# Fitting a nanobody to a MarR family regulator

A leucine at the end of a helix stands out on this target, a MarR family winged helix-turn-helix transcriptional regulator from Marinomonas. Glutamates lie just before it, and a neighboring helix adds a run of lysines. The binder was a 115-residue nanobody, numbered here sequentially along its chain, as is the target. All structures and binding effects came from prediction, and none from experiment.

Target sequence: MPTNTSLENLFHLVHALKQQMHRHIEELGLNITAMHIRTISIINDKGSCTASEVASFLQRDKAQITRLLNALIKDDLITKENNPDDKRSQCLRLTDKGLHLLKQIKGIEKTIFKMMSNGMSEETLESFQQVTKQLTRNLTG

Starting nanobody: QVQLVESGGGLVQAGGSLRLSCAASGFTFSDYAMAWYRQAPGKEREWVAAISWDGSTKKYADSVKGRFTISRDNAKNTVYLQMNSLKPEDTAVYYCYVPVDDSYWGQGTQVTVSA

The two are predicted to dock like this:
Amino acid sequence: MPTNTSLENLFHLVHALKQQMHRHIEELGLNITAMHIRTISIINDKGSCTASEVASFLQRDKAQITRLLNALIKDDLITKENNPDDKRSQCLRLTDKGLHLLKQIKGIEKTIFKMMSNGMSEETLESFQQVTKQLTRNLTG
Amino acid sequence: QVQLVESGGGLVQAGGSLRLSCAASGFTFSDYAMAWYRQAPGKEREWVAAISWDGSTKKYADSVKGRFTISRDNAKNTVYLQMNSLKPEDTAVYYCYVPVDDSYWGQGTQVTVSA
């Protein structure tokens, strides 16, 4: 029963991926954190969303989210717009600068995936994708 | 389609200089940070330098600081690497790099520094 070894390997893989992402972000001179990237990605995926929706997705308290969003607005990566469904709230949206930064991050992720998957067959990689998808669904569904 | 074409490599004596160019097309060049990497025979590709989209931030590997200068001309869609005080250990194929939804590399330009 390889329970401990499998979880240890997974945590080591996640750590290695985080280190590689950090390294490539630094090697491109991008001044952005993992939490900034995750926030920008959520806003992009939804097209438009409120600060409360971002807080819910990130499972963070309001004070943390407010500081995070203000930093992203200051750097012109996101902007606020009037909410057409509720005049008292505002929606967040990516600026062009935010979108272009996200495209650079996606390119870095593809570089890291090519490194990680080196020497692996297409069949093995497809198996990995199916296995990780199922494991994730078991834990979240 | 994103294209990167490096040029300016060649053979040079130790202590000499070369200027590499990377002509870019197929994306909004002025909105993207770019980098130079190099790969010596039998070694892993290593990072050399990076430049922000407007040229205001430049970063260098410790092994090249003070000798190499990265720059860009957004009107010509070109990134440059000025290499001064070249050493034999700088011998490598030099690659221009930009991530835009995917990773894009040029085909490389050979730099050879003789003792």

At the start, the binder's Ala33, Ala50, Tyr97 and Pro99 surrounded that leucine, the target's Leu28. Framework residues Tyr37 and Trp47 hydrogen-bonded to the target's Glu27, while the CDR1 and CDR3 loops followed the target helix from His100 to Lys114. Each variant was built on the best design so far, called the parent sequence.

## M34L and V100I

The binder's Met34, in CDR1, grazed the target's Leu28, and Val100, in CDR3, brushed the target's Lys103 and Gly107. The variant was predicted to bind more avidly than the parent sequence, and both changes were carried forward.

Leu34 stayed marginal, while Ile100 lightly touched the target's Gly107, Lys110 and Thr111. Such faint contacts did not explain the gain.

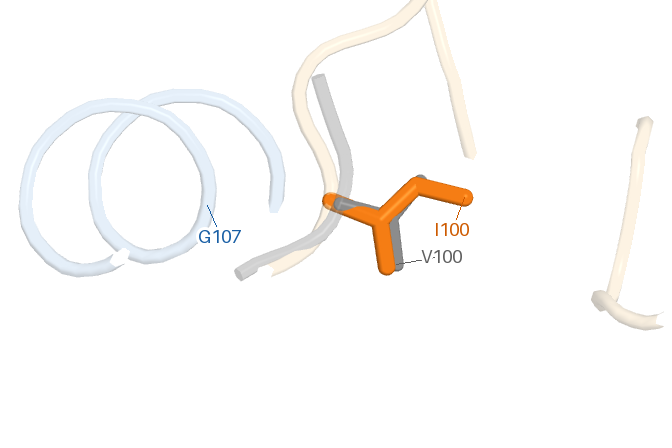
V100I near the target's Gly107, with the old side chain overlaid in gray, the new one in orange and the target in blue. The close-ups each come from a single predicted structure, whose polar contacts are dashed; the description keeps to bonds found in a majority of the models.

## A33S and I100D

The binder's Ala33 rested against the target's Leu28 and hydrogen-bonded through its backbone to Gln104. Ile100 sat at the edge of the interface. Under these changes, predicted affinity held steady, and the parent sequence stayed.

Ser33 repeated alanine's contacts, and Asp100 only skimmed the target's Lys103 and Gly107. The pose shifted, bringing the binder's Trp53 against the target's Lys97 but breaking a salt bridge from the binder's Asp31 to Lys103. Gains and losses may have canceled.

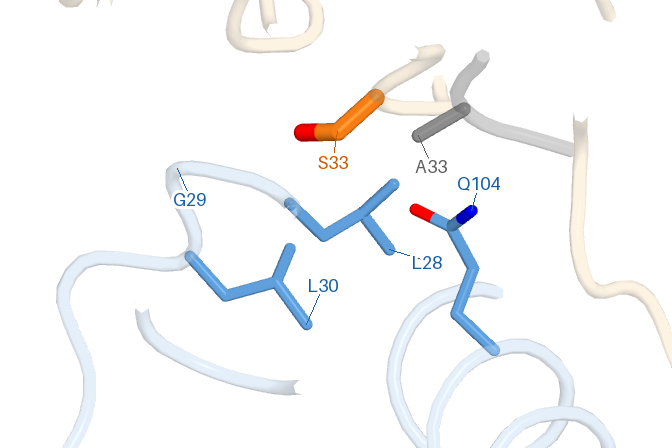
A33S beside the target's Leu28, Gly29, Leu30 and Gln104.

## S30L and Y32T

In CDR1, Ser30 scarcely reached the target's His100, while Tyr32 lay against the target's Lys103 and Gln104. The variant seemed, in the model, to bind about as strongly as the parent sequence and was not kept.

Leu30 found no lasting partner. Thr32 hydrogen-bonded to the target's His100 and still touched Gln104, although the shifted pose cost the binder's Asp31 its salt bridge. A small polar residue could apparently replace the ring in this setting.

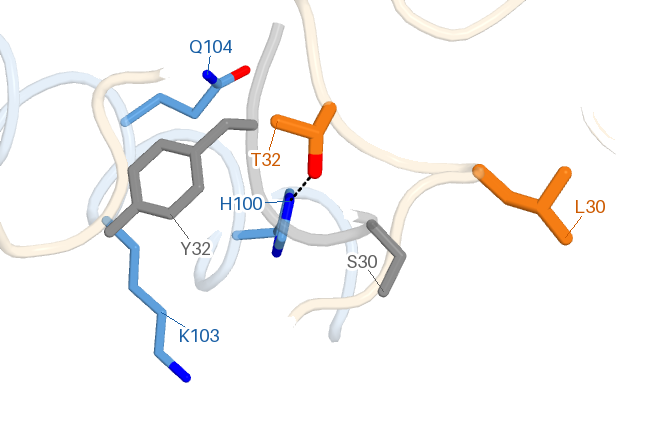
Y32T and S30L with the target's His100, Lys103 and Gln104.

## L34M and S103E

The binder's Leu34 had only a glancing contact with the target's Leu28, as did Ser103, in CDR3, with the target's Thr111. When these changes were modeled, the complex was stabilized, and the variant became the parent sequence.

The restored Met34 remained peripheral. Glu103 hydrogen-bonded to the target's Thr111, packed against Thr111 and Lys114, and formed a salt bridge with that lysine. As the pose adjusted, the binder's Tyr97 and Pro99 gained hydrogen bonds to Thr111 and Gln104 respectively, while Asp31 lost its salt bridge. Glutamate's reach and charge offered the likeliest explanation, though it was not tested alone.

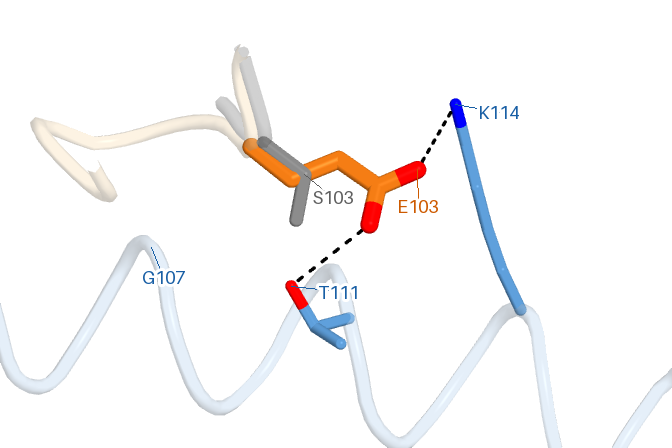
S103E, old side chain overlaid, with the target's Gly107, Thr111 and Lys114.

## Y32F and I100V

The binder's Tyr32 now leaned on the target's His100 and Gln104, and Ile100 on the target's Lys103. Together, the changes were predicted to make the nanobody a worse binder, so they were dropped.

Both new side chains made only weak contact. The binder's Asp31 recovered its salt bridge in a shifted pose, but Tyr97 and Pro99 lost their hydrogen bonds. Trimming a hydroxyl and a methyl group may have loosened the fit along the helix.

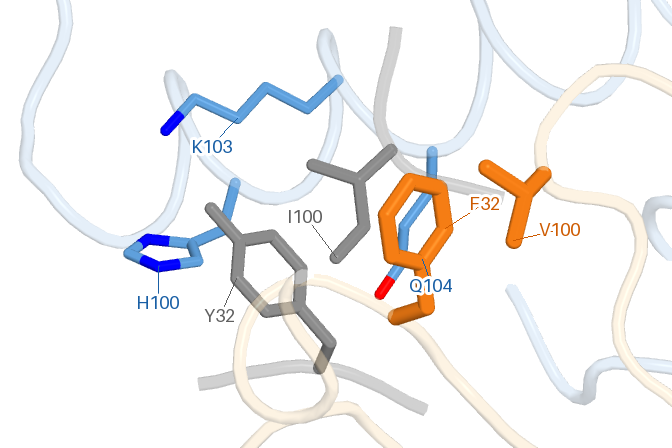
Y32F and I100V with the target's His100, Lys103 and Gln104.

## Y32L and E103K

This pair replaced the binder's Tyr32, on the target's His100 and Gln104, and Glu103, on Thr111 and Lys114. The variant was expected to bind far less avidly than the parent sequence and was discarded.

No reliable pose emerged. Placing a lysine opposite the target's Lys114 plausibly turned attraction into repulsion, although losing the tyrosine could also have mattered.

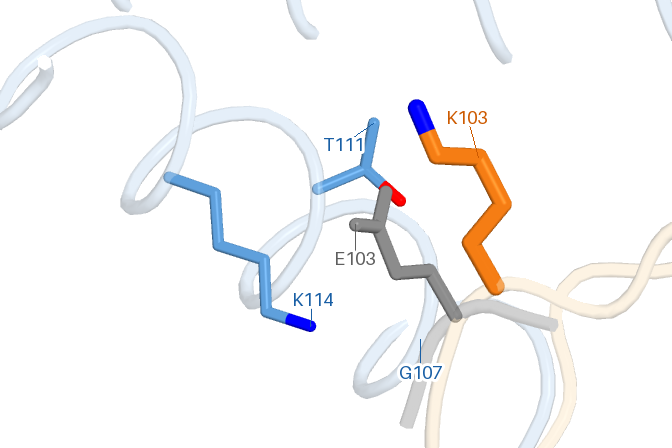
E103K with the target's Gly107, Thr111 and Lys114.

## Y32F and A50D

The binder's Tyr32 contacted the target's His100 and Gln104, while Ala50, in CDR2, sat against the target's Leu28. Under these changes, computed affinity fell sharply, and the parent sequence stood.

The nanobody docked differently, with Phe32 against the target's Asp45 and Asp50 in a salt bridge with Arg93. Burying a carboxylate beside a leucine is costly, which may have driven the binder from its original position.

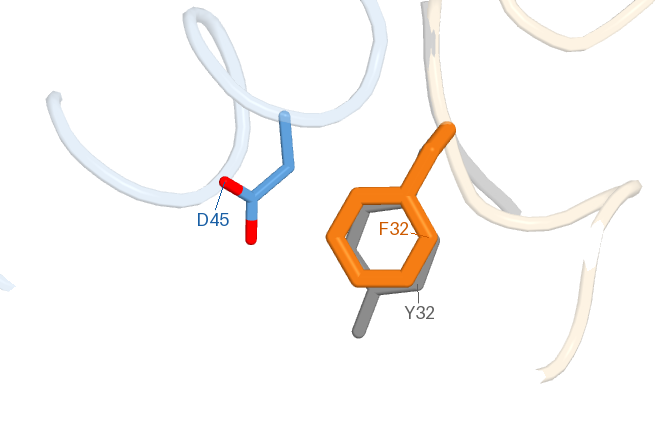
Y32F, old side chain overlaid, near the target's Asp45.

## Y32N and Y97N

The binder's Tyr32 covered the target's His100 and Gln104, and Tyr97, in CDR3, hydrogen-bonded to Thr111. The modeled variant appeared to bind much less strongly than the parent sequence and was set aside.

It could not be placed with confidence. Asparagine can form hydrogen bonds but lacks tyrosine's reach and broad surface. Since threonine had been tolerated at binder position 32, position 97 was the stronger suspect.

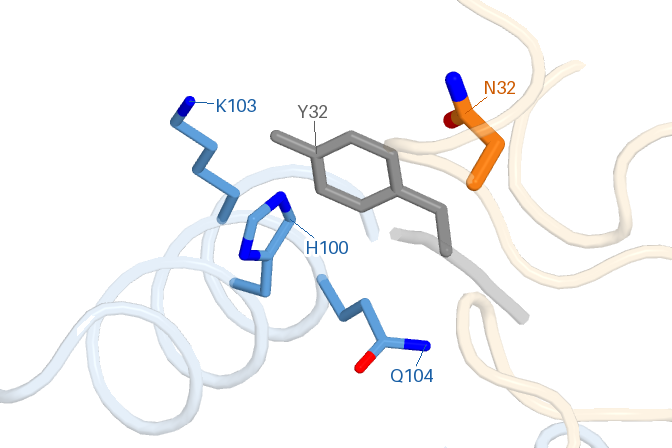
Y32N with the target's His100, Lys103 and Gln104.

## Y97E and I100L

Both changes fell in CDR3, where Tyr97 bonded to the target's Thr111 and Ile100 pressed against the target's Lys103. When they were modeled, the complex was severely destabilized, and neither was kept.

The pose was too uncertain to read. Binder position 100 had earlier accepted even aspartate, so the likelier cause was swapping an aromatic ring for a charge near the target's Leu28.

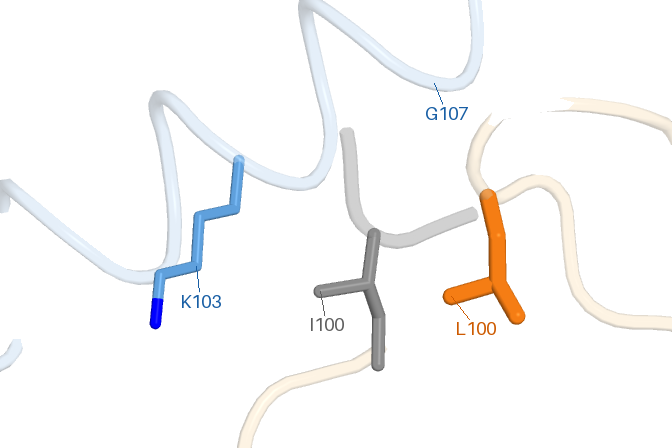
I100L with the target's Lys103 and Gly107.

## T28S and A33N

In CDR1, Thr28 had no consistent target contact, while Ala33 touched the target's Leu28 and made its backbone bond to Gln104. The changes were predicted to make the nanobody a better binder, and this variant became the parent sequence.

Ser28 stayed clear of the target. Asn33 kept alanine's contacts, added hydrogen bonds to the backbone of the target's Leu28 and Gly29, and packed against the target's Leu30, though the binder's Pro99 lost its packing on Gln104. Helix ends often expose backbone groups, and asparagine's amide probably reached these where the shorter serine had not.

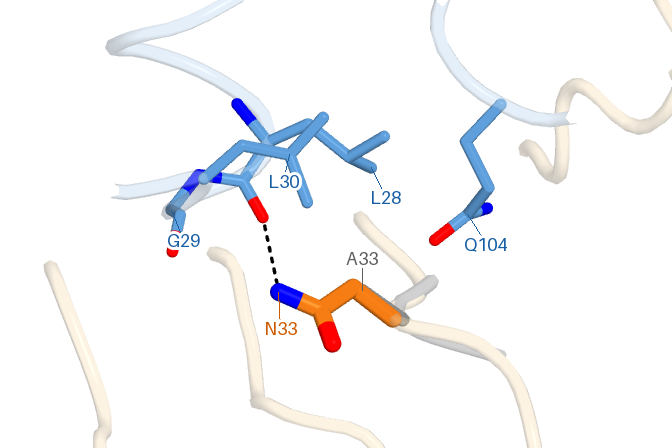
A33N with the target's Leu28, Gly29, Leu30 and Gln104.

## D101N and D102N

In CDR3, Asp101 lay against the target's Lys103, sharing a backbone-to-backbone hydrogen bond, while Asp102 brushed Gly107 and Lys110. The variant was predicted to bind far less avidly than the parent sequence and was not adopted.

Asn101 instead met the target's Lys110, and Asn102 touched Lys114 and made a backbone bond to Thr111. Because the side chains kept nearly the same shape, the loss suggested that negative charge helped position the loop on this lysine-rich helix.

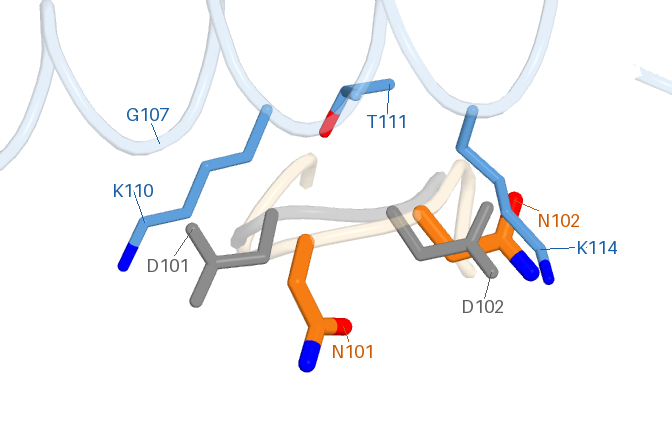
D101N and D102N, old side chains overlaid, with the target's Gly107, Lys110, Thr111 and Lys114.

## Y32R and D101P

The binder's Tyr32 rested on the target's His100 and Gln104, and Asp101 held the target's Lys103. Under these changes, predicted affinity dropped steeply, leaving the parent sequence in place.

There was no trustworthy pose. Proline lacks a backbone NH and restricts loop shape, while arginine brings positive charge toward a positive helix. Either could have been responsible.

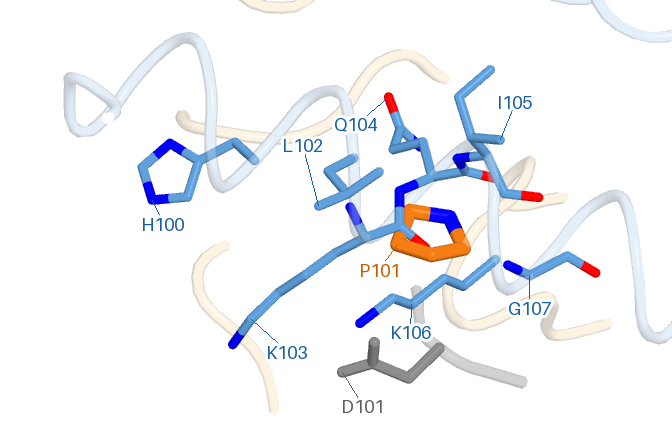
D101P laid onto the parent's pose, beside the target's helix from His100 to Gly107.

## D101G and D102G

The binder's Asp101, bonded to the target's Lys103, and Asp102, skimming Gly107 and Lys110, both became glycine. The variant seemed, by prediction, to bind much less strongly than the parent sequence and was dropped.

The glycines made backbone hydrogen bonds farther along the target helix, at Gly107, Thr111 and Lys114. The pose shifted, and the binder's Asn33 lost hold of the target's Gly29 and Leu30. Lost charge again fitted the result, perhaps compounded by a floppier loop.

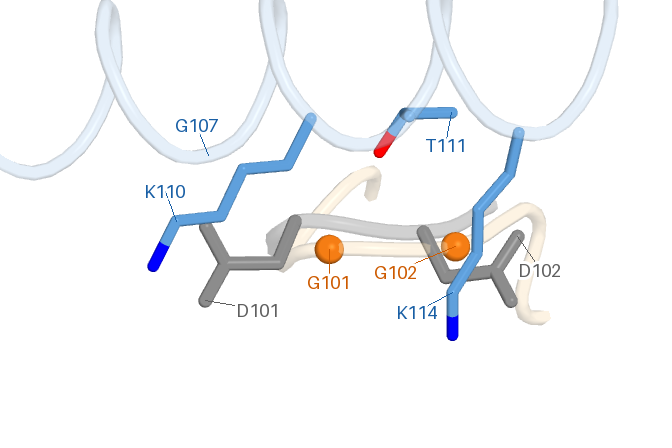
D101G and D102G, old side chains overlaid, with the target's Gly107, Lys110, Thr111 and Lys114.

## D102Q and E103K

The binder's Asp102 lay loosely by the target's Gly107 and Lys110, while Glu103 engaged Thr111 and Lys114. When the changes were modeled, the complex was greatly destabilized, and the parent sequence was retained.

No dependable pose was found. As with the earlier E103K variant, a less acidic CDR3 probably suited the target's lysines poorly.

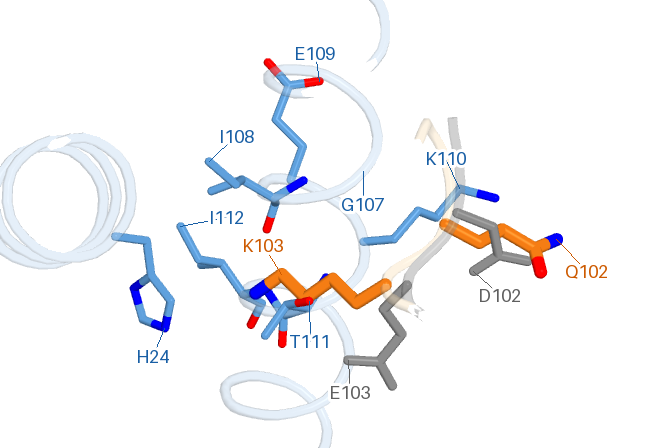
E103K and D102Q laid onto the parent's pose, near the target's His24 and Gly107 through Ile112.

## N33L and P99S

The binder's Asn33 bonded to the backbone of the target's Leu28 and Gly29. Pro99, in CDR3, nestled against the target's Leu28, Gly107 and Ile108, with a backbone bond to Gln104. The changes were predicted to make the nanobody a far worse binder and were discarded.

The model could not settle on a pose. Leucine cannot make asparagine's side-chain hydrogen bonds, and serine lacks proline's rigid, nonpolar ring, so both may have contributed.

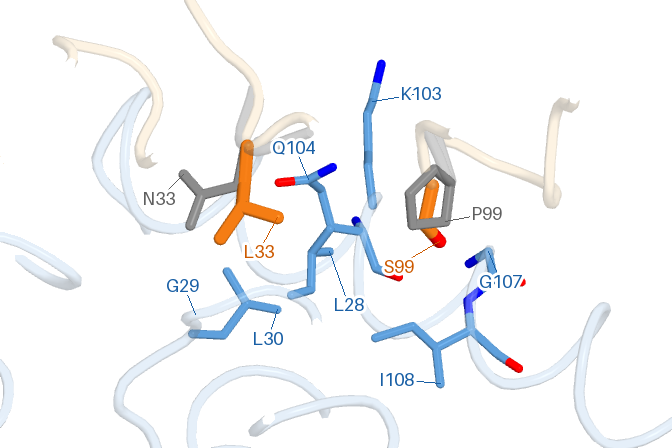
N33L and P99S laid onto the parent's pose, with target residues including Leu28, Gly29, Gln104 and Ile108.

## The best design

The best design carried T28S, A33N, V100I and S103E. It was predicted to bind far better than the starting nanobody, with a confidently modeled interface.

Final sequence: QVQLVESGGGLVQAGGSLRLSCAASGFSFSDYNMAWYRQAPGKEREWVAAISWDGSTKKYADSVKGRFTISRDNAKNTVYLQMNSLKPEDTAVYYCYVPIDDEYWGQGTQVTVSA

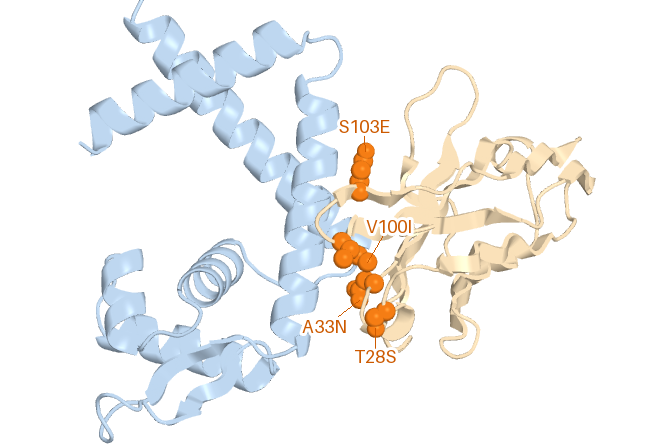
The final complex, with the target in pale blue, the binder in pale orange and the changed side chains as orange spheres.

## What this target wants

The predictions favored a snug, uncharged setting for the target's Leu28, supplied by a small Ala50, an aromatic Tyr97 that also reached Thr111, and a rigid Pro99. Beside them, the binder's Asn33 suited the exposed target backbone. Framework residues Tyr37 and Trp47 held the target's Glu27 but were never varied.

Along the lysine-rich helix, the predictions favored an acidic CDR3, with aspartates at 101 and 102 and Glu103 facing the target's Lys114. The binder's Tyr32 and Ile100 supplied packing, although both positions tolerated some substitution.

The models argued against putting charge beside the target's Leu28, removing the binder's Tyr97 or Pro99, and neutralizing or reversing the charge of CDR3. Because changes always came in pairs, these preferences remain inferences about the individual positions.